Scientist: A leucine sits in a loop beside lysine-bearing strands on our target, a cysteine desulfurase from Aerococcaceae.

The target sequence is MAFVEQAKLAGFDRVFKVSPNCKPYTLRDNGFVETKGGNYLYKRELKSTHRSGLVLKVTVDHEIEVLKISLVTSNGLQTVNVNNLANNEMVKEKINFIFDGFIDRNVLVEL

The starting minibinder, 93 residues long, is SFPSGLSPAEVFLNTLAAMKELLDQYEVDVDDVIKYAEKEAGASVDSPEFNKKFADDPEALKKLLVKSIVEVHGGANEALINKARDEFDRFYN

In silico complex, binder last:
């Protein structure tokens, strides 16, 4: 998956870019961890009642200009489109809550 | 099958899953590793052809795994290579 200026998670209609107010401090305060390549990685396991965890991944590049957003299985082997899951409303709600928090805290802006 | 009772595809995929934290740290996309390996092998990891190709050649499968990680990463990295070999051997046995 390549870095893009405008990212959309598969199965969602929302489009994001990195906030112009986002700084390295902003990312660290919002749970991003620097990778060996100098980029910033956010990982959040999305637990539901019976379902094994899915992991929301957001990566911001080292210049804080471009990003990737994906949803993967907890073993890391499969990229998931949330619309392919049965009973996905809770997972969608959790993901949208995380996105809204990133908007409120100047990580992302919604287009 | 291998001494563990796992198929070649299972050993290959389980090794990648066991590496997920390290692959994330080095930004090696597991999907890209799998796609590179499938192209190199000429068979899908979901197919019987993949298992037939490597059933009697676990060293070739291990080399394929390491090569795929190195090519997707864009260079040899000691931590990635050592982890891949160690986890492969664990699932193979």
């Amino acid at each position: 998956m390549a870095f893009v200026e405008q990212a959309k998670l598969a199965g969602f209609d929302r489009v994001f870019k990195v906030s112009p107010n986002c700084k390295p401090y902003t990312l660290r305060d919002n749970g991003f961890v620097e990778t060996k390549g100098g980029n910033y990685l956010y990982k959040r396991e999305l637990k539901s009642t019976h379902r094994s965890g899915l992991v929301l991944k957001v990566t911001v590049d080292h210049e804080i200009e471009v990003l990737k957003i994906s949803l993967v299985t907890s073993n890391g082997l499969q990229t998931v489109n949330v619309n392919n899951l049965a009973n996905n409303e809770m997972v969608k709600e959790k993901i949208n809550f995380i996105f809204d928090g990133f908007i409120d805290r100047n990580v992302l802006v919604e287009l | 099958s291998f001494p563990s009772g796992l198929s070649p595809a299972e050993v290959f995929l389980n090794t990648l899953a066991a590496m997920k934290e390290l692959l994330d740290q080095y930004e090696v996309d597991v999907d890209d590793v799998i796609k590179y390996a499938e192209k190199e092998a000429g068979a899908s990891v979901d197919s019987p052809e993949f298992n037939k190709k490597f059933a009697d050649d676990p060293e070739a499968l291990k080399k394929l795994l390491v090569k795929s990680i190195v090519e997707v990463h864009g260079g040899a990295n000691e931590a990635l290579i050592n982890k891949a070999r160690d986890e492969f051997d664990r699932f193979y046995n």

How are its variants judged?

Colleague: Every outcome rests on the interface of a predicted structure, so both are computed rather than measured. Each candidate is built on the running best and compared with it.

Scientist: What does D to V at position 29, in a binder loop, do?

Colleague: The start has no reliable placement on the target, so its contacts, including any from D29, are unknown. This candidate comes out behind in the prediction and is no more clearly placed.

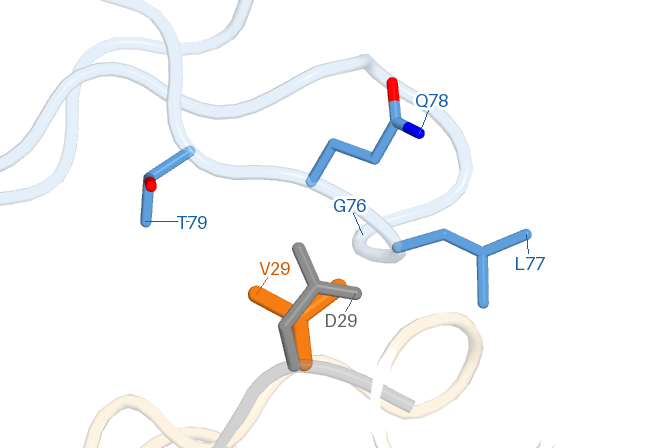
D to V at position 29 near target G76, L77, Q78 and T79, with the old binder laid onto the new pose (old side chain gray, new orange, target blue). Dashes in these pictures mark polar contacts in a single prediction; a bond that most other predictions lack is treated as absent in the text.

Scientist: And K to R at position 20 in helix 1, with I to A at position 34 in helix 2?

Colleague: Predicted binding is weaker. The pair keeps a positive charge and trims a hydrophobic side chain, but there are no trustworthy contacts to explain the result.

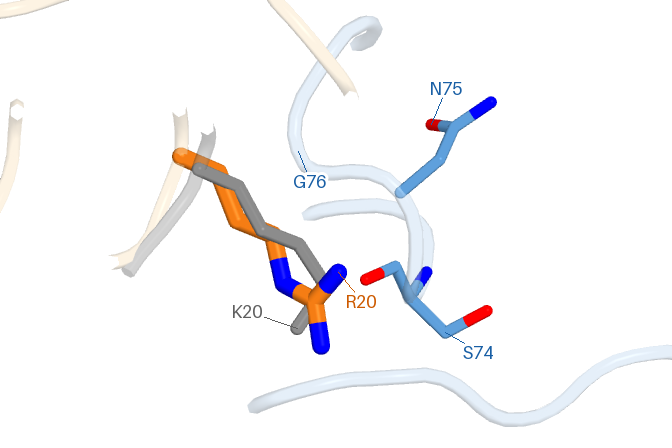
K to R at position 20, near target S74, N75 and G76.

Scientist: What about reversing a charge in helix 1, E to K at position 21?

Colleague: That is predicted to destabilize the complex. The docking stays uncertain, as does the cause.

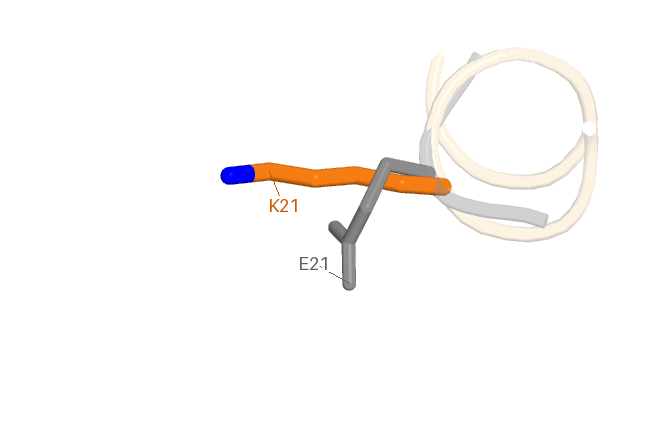
E to K at position 21, with the old binder laid onto the new pose and no target residue nearby.

Scientist: Suppose helix 2 takes D to R at position 31 and I to R at position 34.

Colleague: The arginine pair falls behind the start in the prediction, again without a dependable pose.

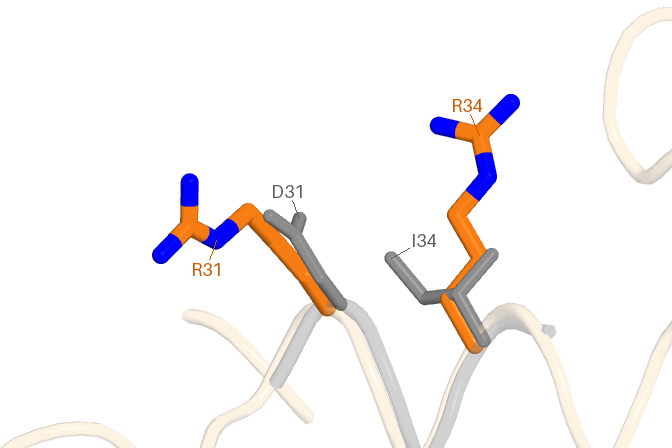
D to R at position 31 and I to R at position 34, with the old binder laid onto the new pose.

Scientist: How about E to W at position 21 and Q to P at position 25, both in helix 1?

Colleague: Predicted binding weakens, and the placement remains unresolved. Proline can disturb a helix, but either change could be responsible.

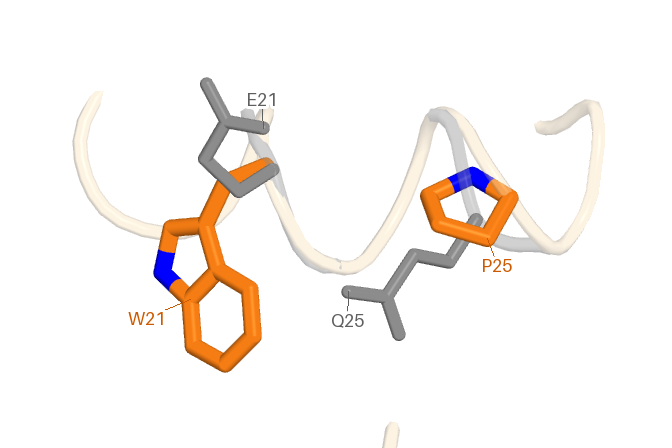
E to W at position 21 and Q to P at position 25, with the old binder laid onto the new pose.

Scientist: And E to S at loop position 27, with I to V at position 34?

Colleague: These smaller side chains come out behind in the prediction, with no credible interface to show why.

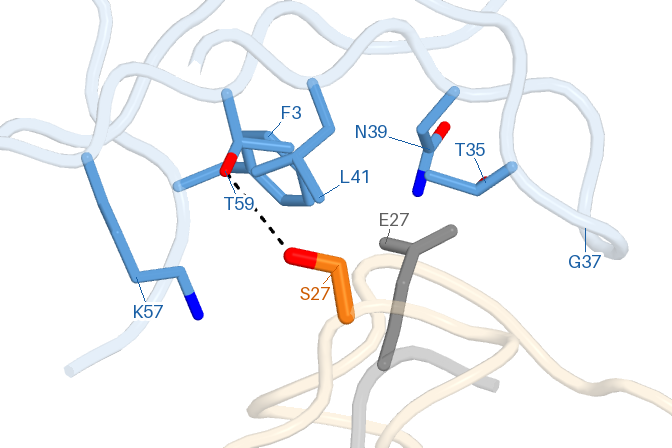
E to S at position 27, near target T35, G37, N39 and L41.

Scientist: What of E to G at position 27, with Y to F at position 92 in helix 5?

Colleague: Together they are predicted to destabilize the complex. The pose is too uncertain to interpret.

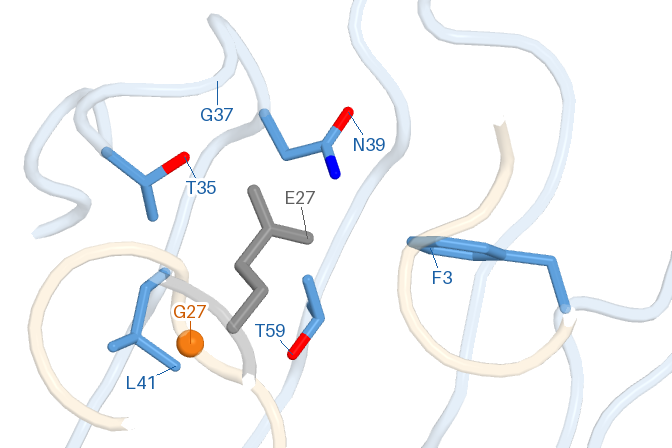
E to G at position 27, near target T35, G37, N39 and L41.

Scientist: Suppose helix 1 takes A to Y at position 17 and Y to P at position 26.

Colleague: This candidate has weaker predicted binding, so the start remains the running best. The added bulk at 17 or the proline at 26 could be the cause, but with no settled placement before or after, contacts cannot decide it.

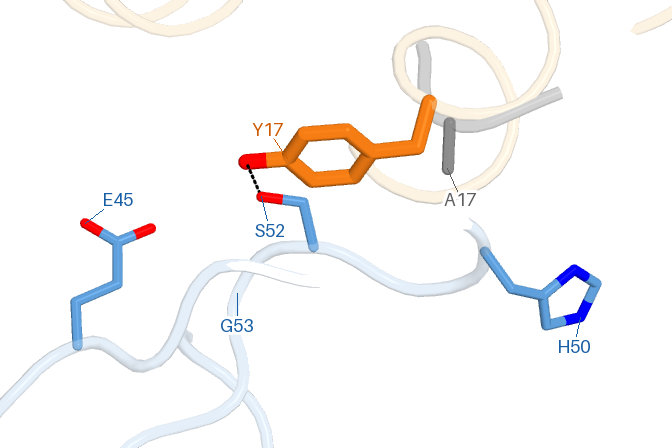
A to Y at position 17 near target E45, H50, S52 and G53, with the old binder laid onto the new pose.

Scientist: What happens with D to Q at position 31?

Colleague: Predicted binding is far stronger, and this becomes the running best. The binder now has a defined pose, with its Q31 hydrogen bonding to the backbone of target L77, the loop leucine. Glutamine is neutral, reaches farther than aspartate and can donate a hydrogen bond, which probably suits that backbone. Losing the negative charge may not be enough, since arginine here fares poorly, although that candidate also alters position 34.

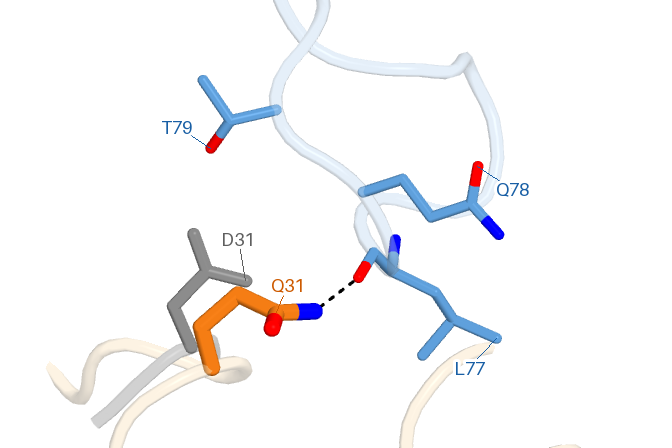
D to Q at position 31, near target L77, Q78 and T79.

Scientist: Now take K to N at position 20, with V to I at position 30 in helix 2.

Colleague: Binder K20 rests against target S74 and N75, and binder V30 against target L77. The candidate comes out ahead in the prediction, so both changes stay. N20 keeps the N75 contact, while I30 covers target G76 as well as L77. Elsewhere, binder L13 now meets L77, and binder D24 meets target K43. Isoleucine's extra carbon may fill space against the loop, but neither change is tested alone.

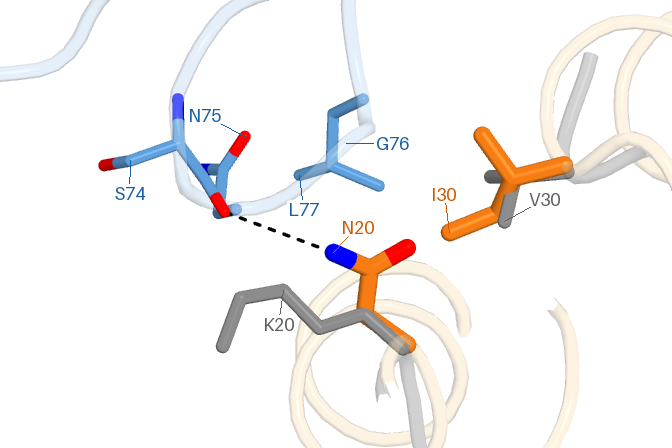
K to N at position 20 and V to I at position 30, beside target S74, N75, G76 and L77.

Scientist: What does D to R at position 24, in helix 1, do?

Colleague: D24 lies against target L41 and K43 and forms salt bridges with K43 and K57. Replacing it is predicted to destabilize the complex greatly, and the binder loses its defined pose. The likely reason is that a positive side chain now faces lysines that were paired with an acid.

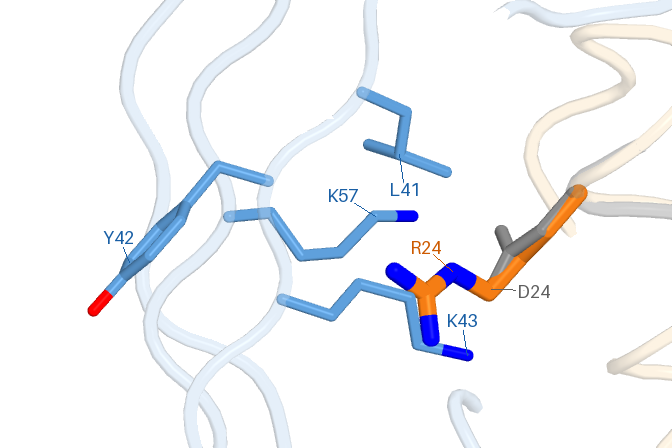
D to R at position 24, laid onto the earlier pose near target L41, K43 and K57.

Scientist: And N to S at position 20?

Colleague: N20 sits against target N75. With serine, predicted binding is weaker, so asparagine stays. S20 only grazes N75, suggesting that it is too short to keep that packing.

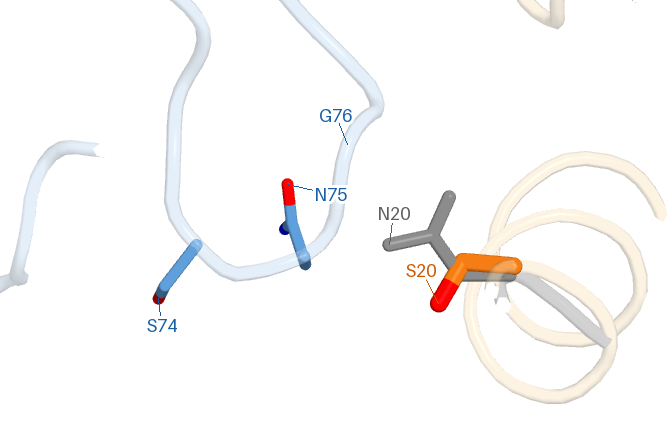
N to S at position 20, near target S74, N75 and G76.

Scientist: What if the loop acids trade places, E to D at position 27 and D to E at position 29?

Colleague: Binder E27 packs against and hydrogen bonds to target T35 and N39, while D29 hardly reaches target M1. The swap comes out far ahead in the prediction and is carried forward. D27 keeps those contacts and adds a hydrogen bond to the backbone of target G37. E29 hydrogen bonds to the M1 backbone and forms a salt bridge with target K68, and binder D32 also gains a hydrogen bond to that backbone. Net charge is unchanged, so reach probably matters: a shorter acid tucks in near G37, and a longer one extends to K68. Their separate shares are unknown.

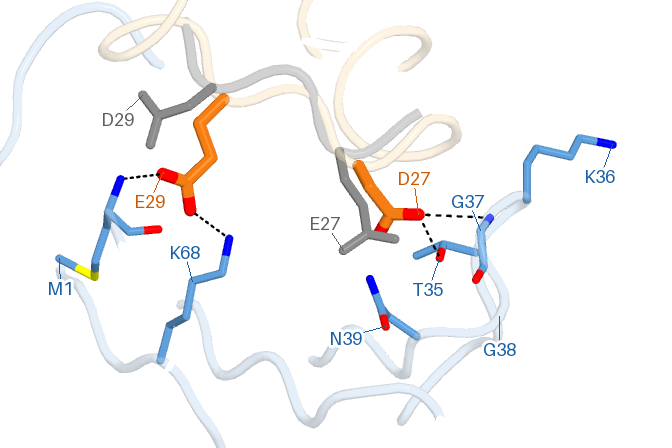
E to D at position 27 and D to E at position 29, with target M1, T35, G37, N39 and K68.

Scientist: How do D to F at position 24 and I to Y at position 30 fare?

Colleague: D24 pairs with target K43 and K57, and I30 nestles against target G76 and L77. Predicted binding is much weaker with the aromatics, and no reliable pose remains. Phenylalanine cannot form salt bridges, and tyrosine may crowd the loop; either could explain it.

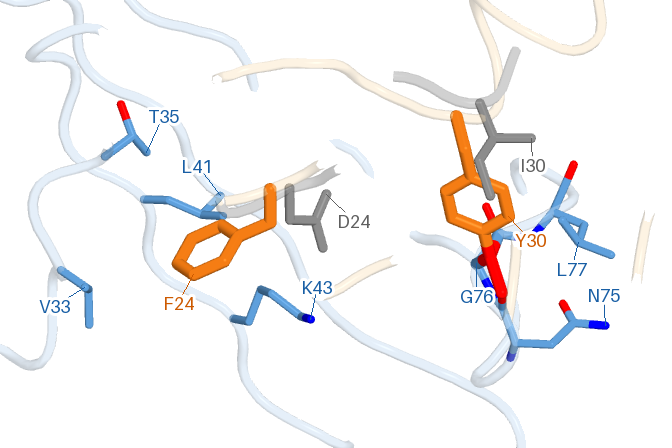
D to F at position 24 and I to Y at position 30, near target L41, K43, G76 and L77.

Scientist: And Y to M at position 26 in helix 1, with E to M at position 29?

Colleague: Binder Y26 leans on target K36, while E29 engages target K68 and the M1 backbone. This candidate lands far behind in the prediction. M26 still touches K36 and M29 touches M1, but the salt bridge and hydrogen bond are gone. That loss is a plausible cause, though removing the tyrosine ring may also matter.

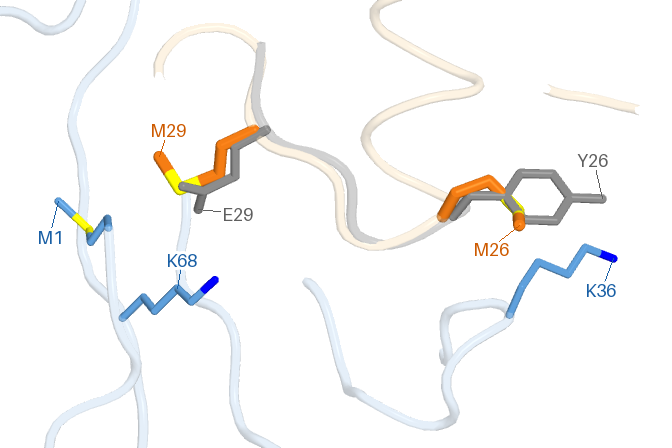
Y to M at position 26 and E to M at position 29, near target M1, K36 and K68.

Scientist: What about A to I at position 17 and Q to F at position 25, both in helix 1?

Colleague: Binder A17 touches target L77, and Q25 makes a backbone-to-backbone hydrogen bond with target K36. The pair is predicted to destabilize the complex substantially. Both positions keep their contacts, while I17 adds packing against target N75, and F25 against target T35 and K36. Binder Q31 also gains packing against L77 and a hydrogen bond to target T79. However, binder L13 leaves L77, and N20 loses both N75 and the hydrogen bond it makes to the target S74 backbone in the running best. The added bulk may shift helix 1, costing more than the new contacts repay.

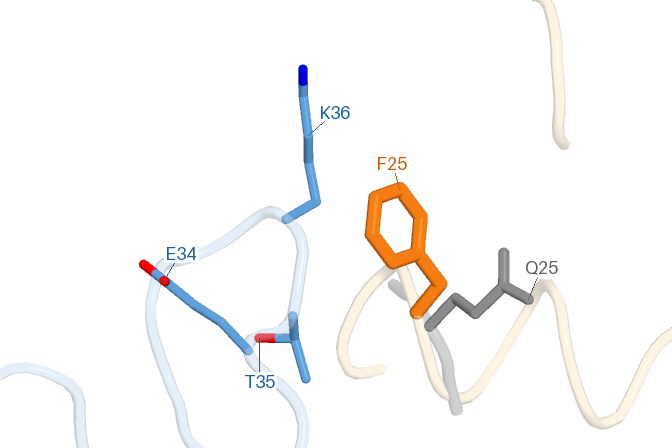
Q to F at position 25, near target E34, T35 and K36.

Scientist: Which design ranks best overall?

Colleague: The one carrying N20, D27, E29, I30 and Q31. Its predicted binding is far stronger than the start's, and its interface is modelled with confidence.

Its sequence is SFPSGLSPAEVFLNTLAAMNELLDQYDVEIQDVIKYAEKEAGASVDSPEFNKKFADDPEALKKLLVKSIVEVHGGANEALINKARDEFDRFYN

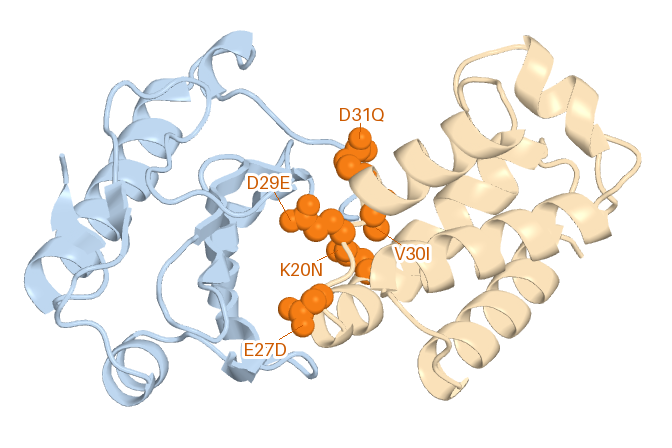
The final complex, with the target pale blue, the binder pale orange and side chains that differ from the start as orange spheres.

Scientist: So what does this target want from a binder?

Colleague: Around target L77, the predictions favor aliphatic packing from binder L13, A17 and I30, with neutral amides, N20 and Q31, hydrogen bonding to the loop's backbone. They also favor acids of suitable length: binder D24 for target K43 and K57, a short D27 for target T35, G37 and N39, and a longer E29 for target K68. Binder E29 and D32 hold the target's M1 backbone, while binder Y26 and the Q25 backbone engage target K36. The predictions disfavor a positive charge at position 24 and serine at 20. On the less direct evidence of paired changes, they also argue against hydrophobic replacements for the acids at 24 and 29, and against bulkier side chains at 17, 25 and 30.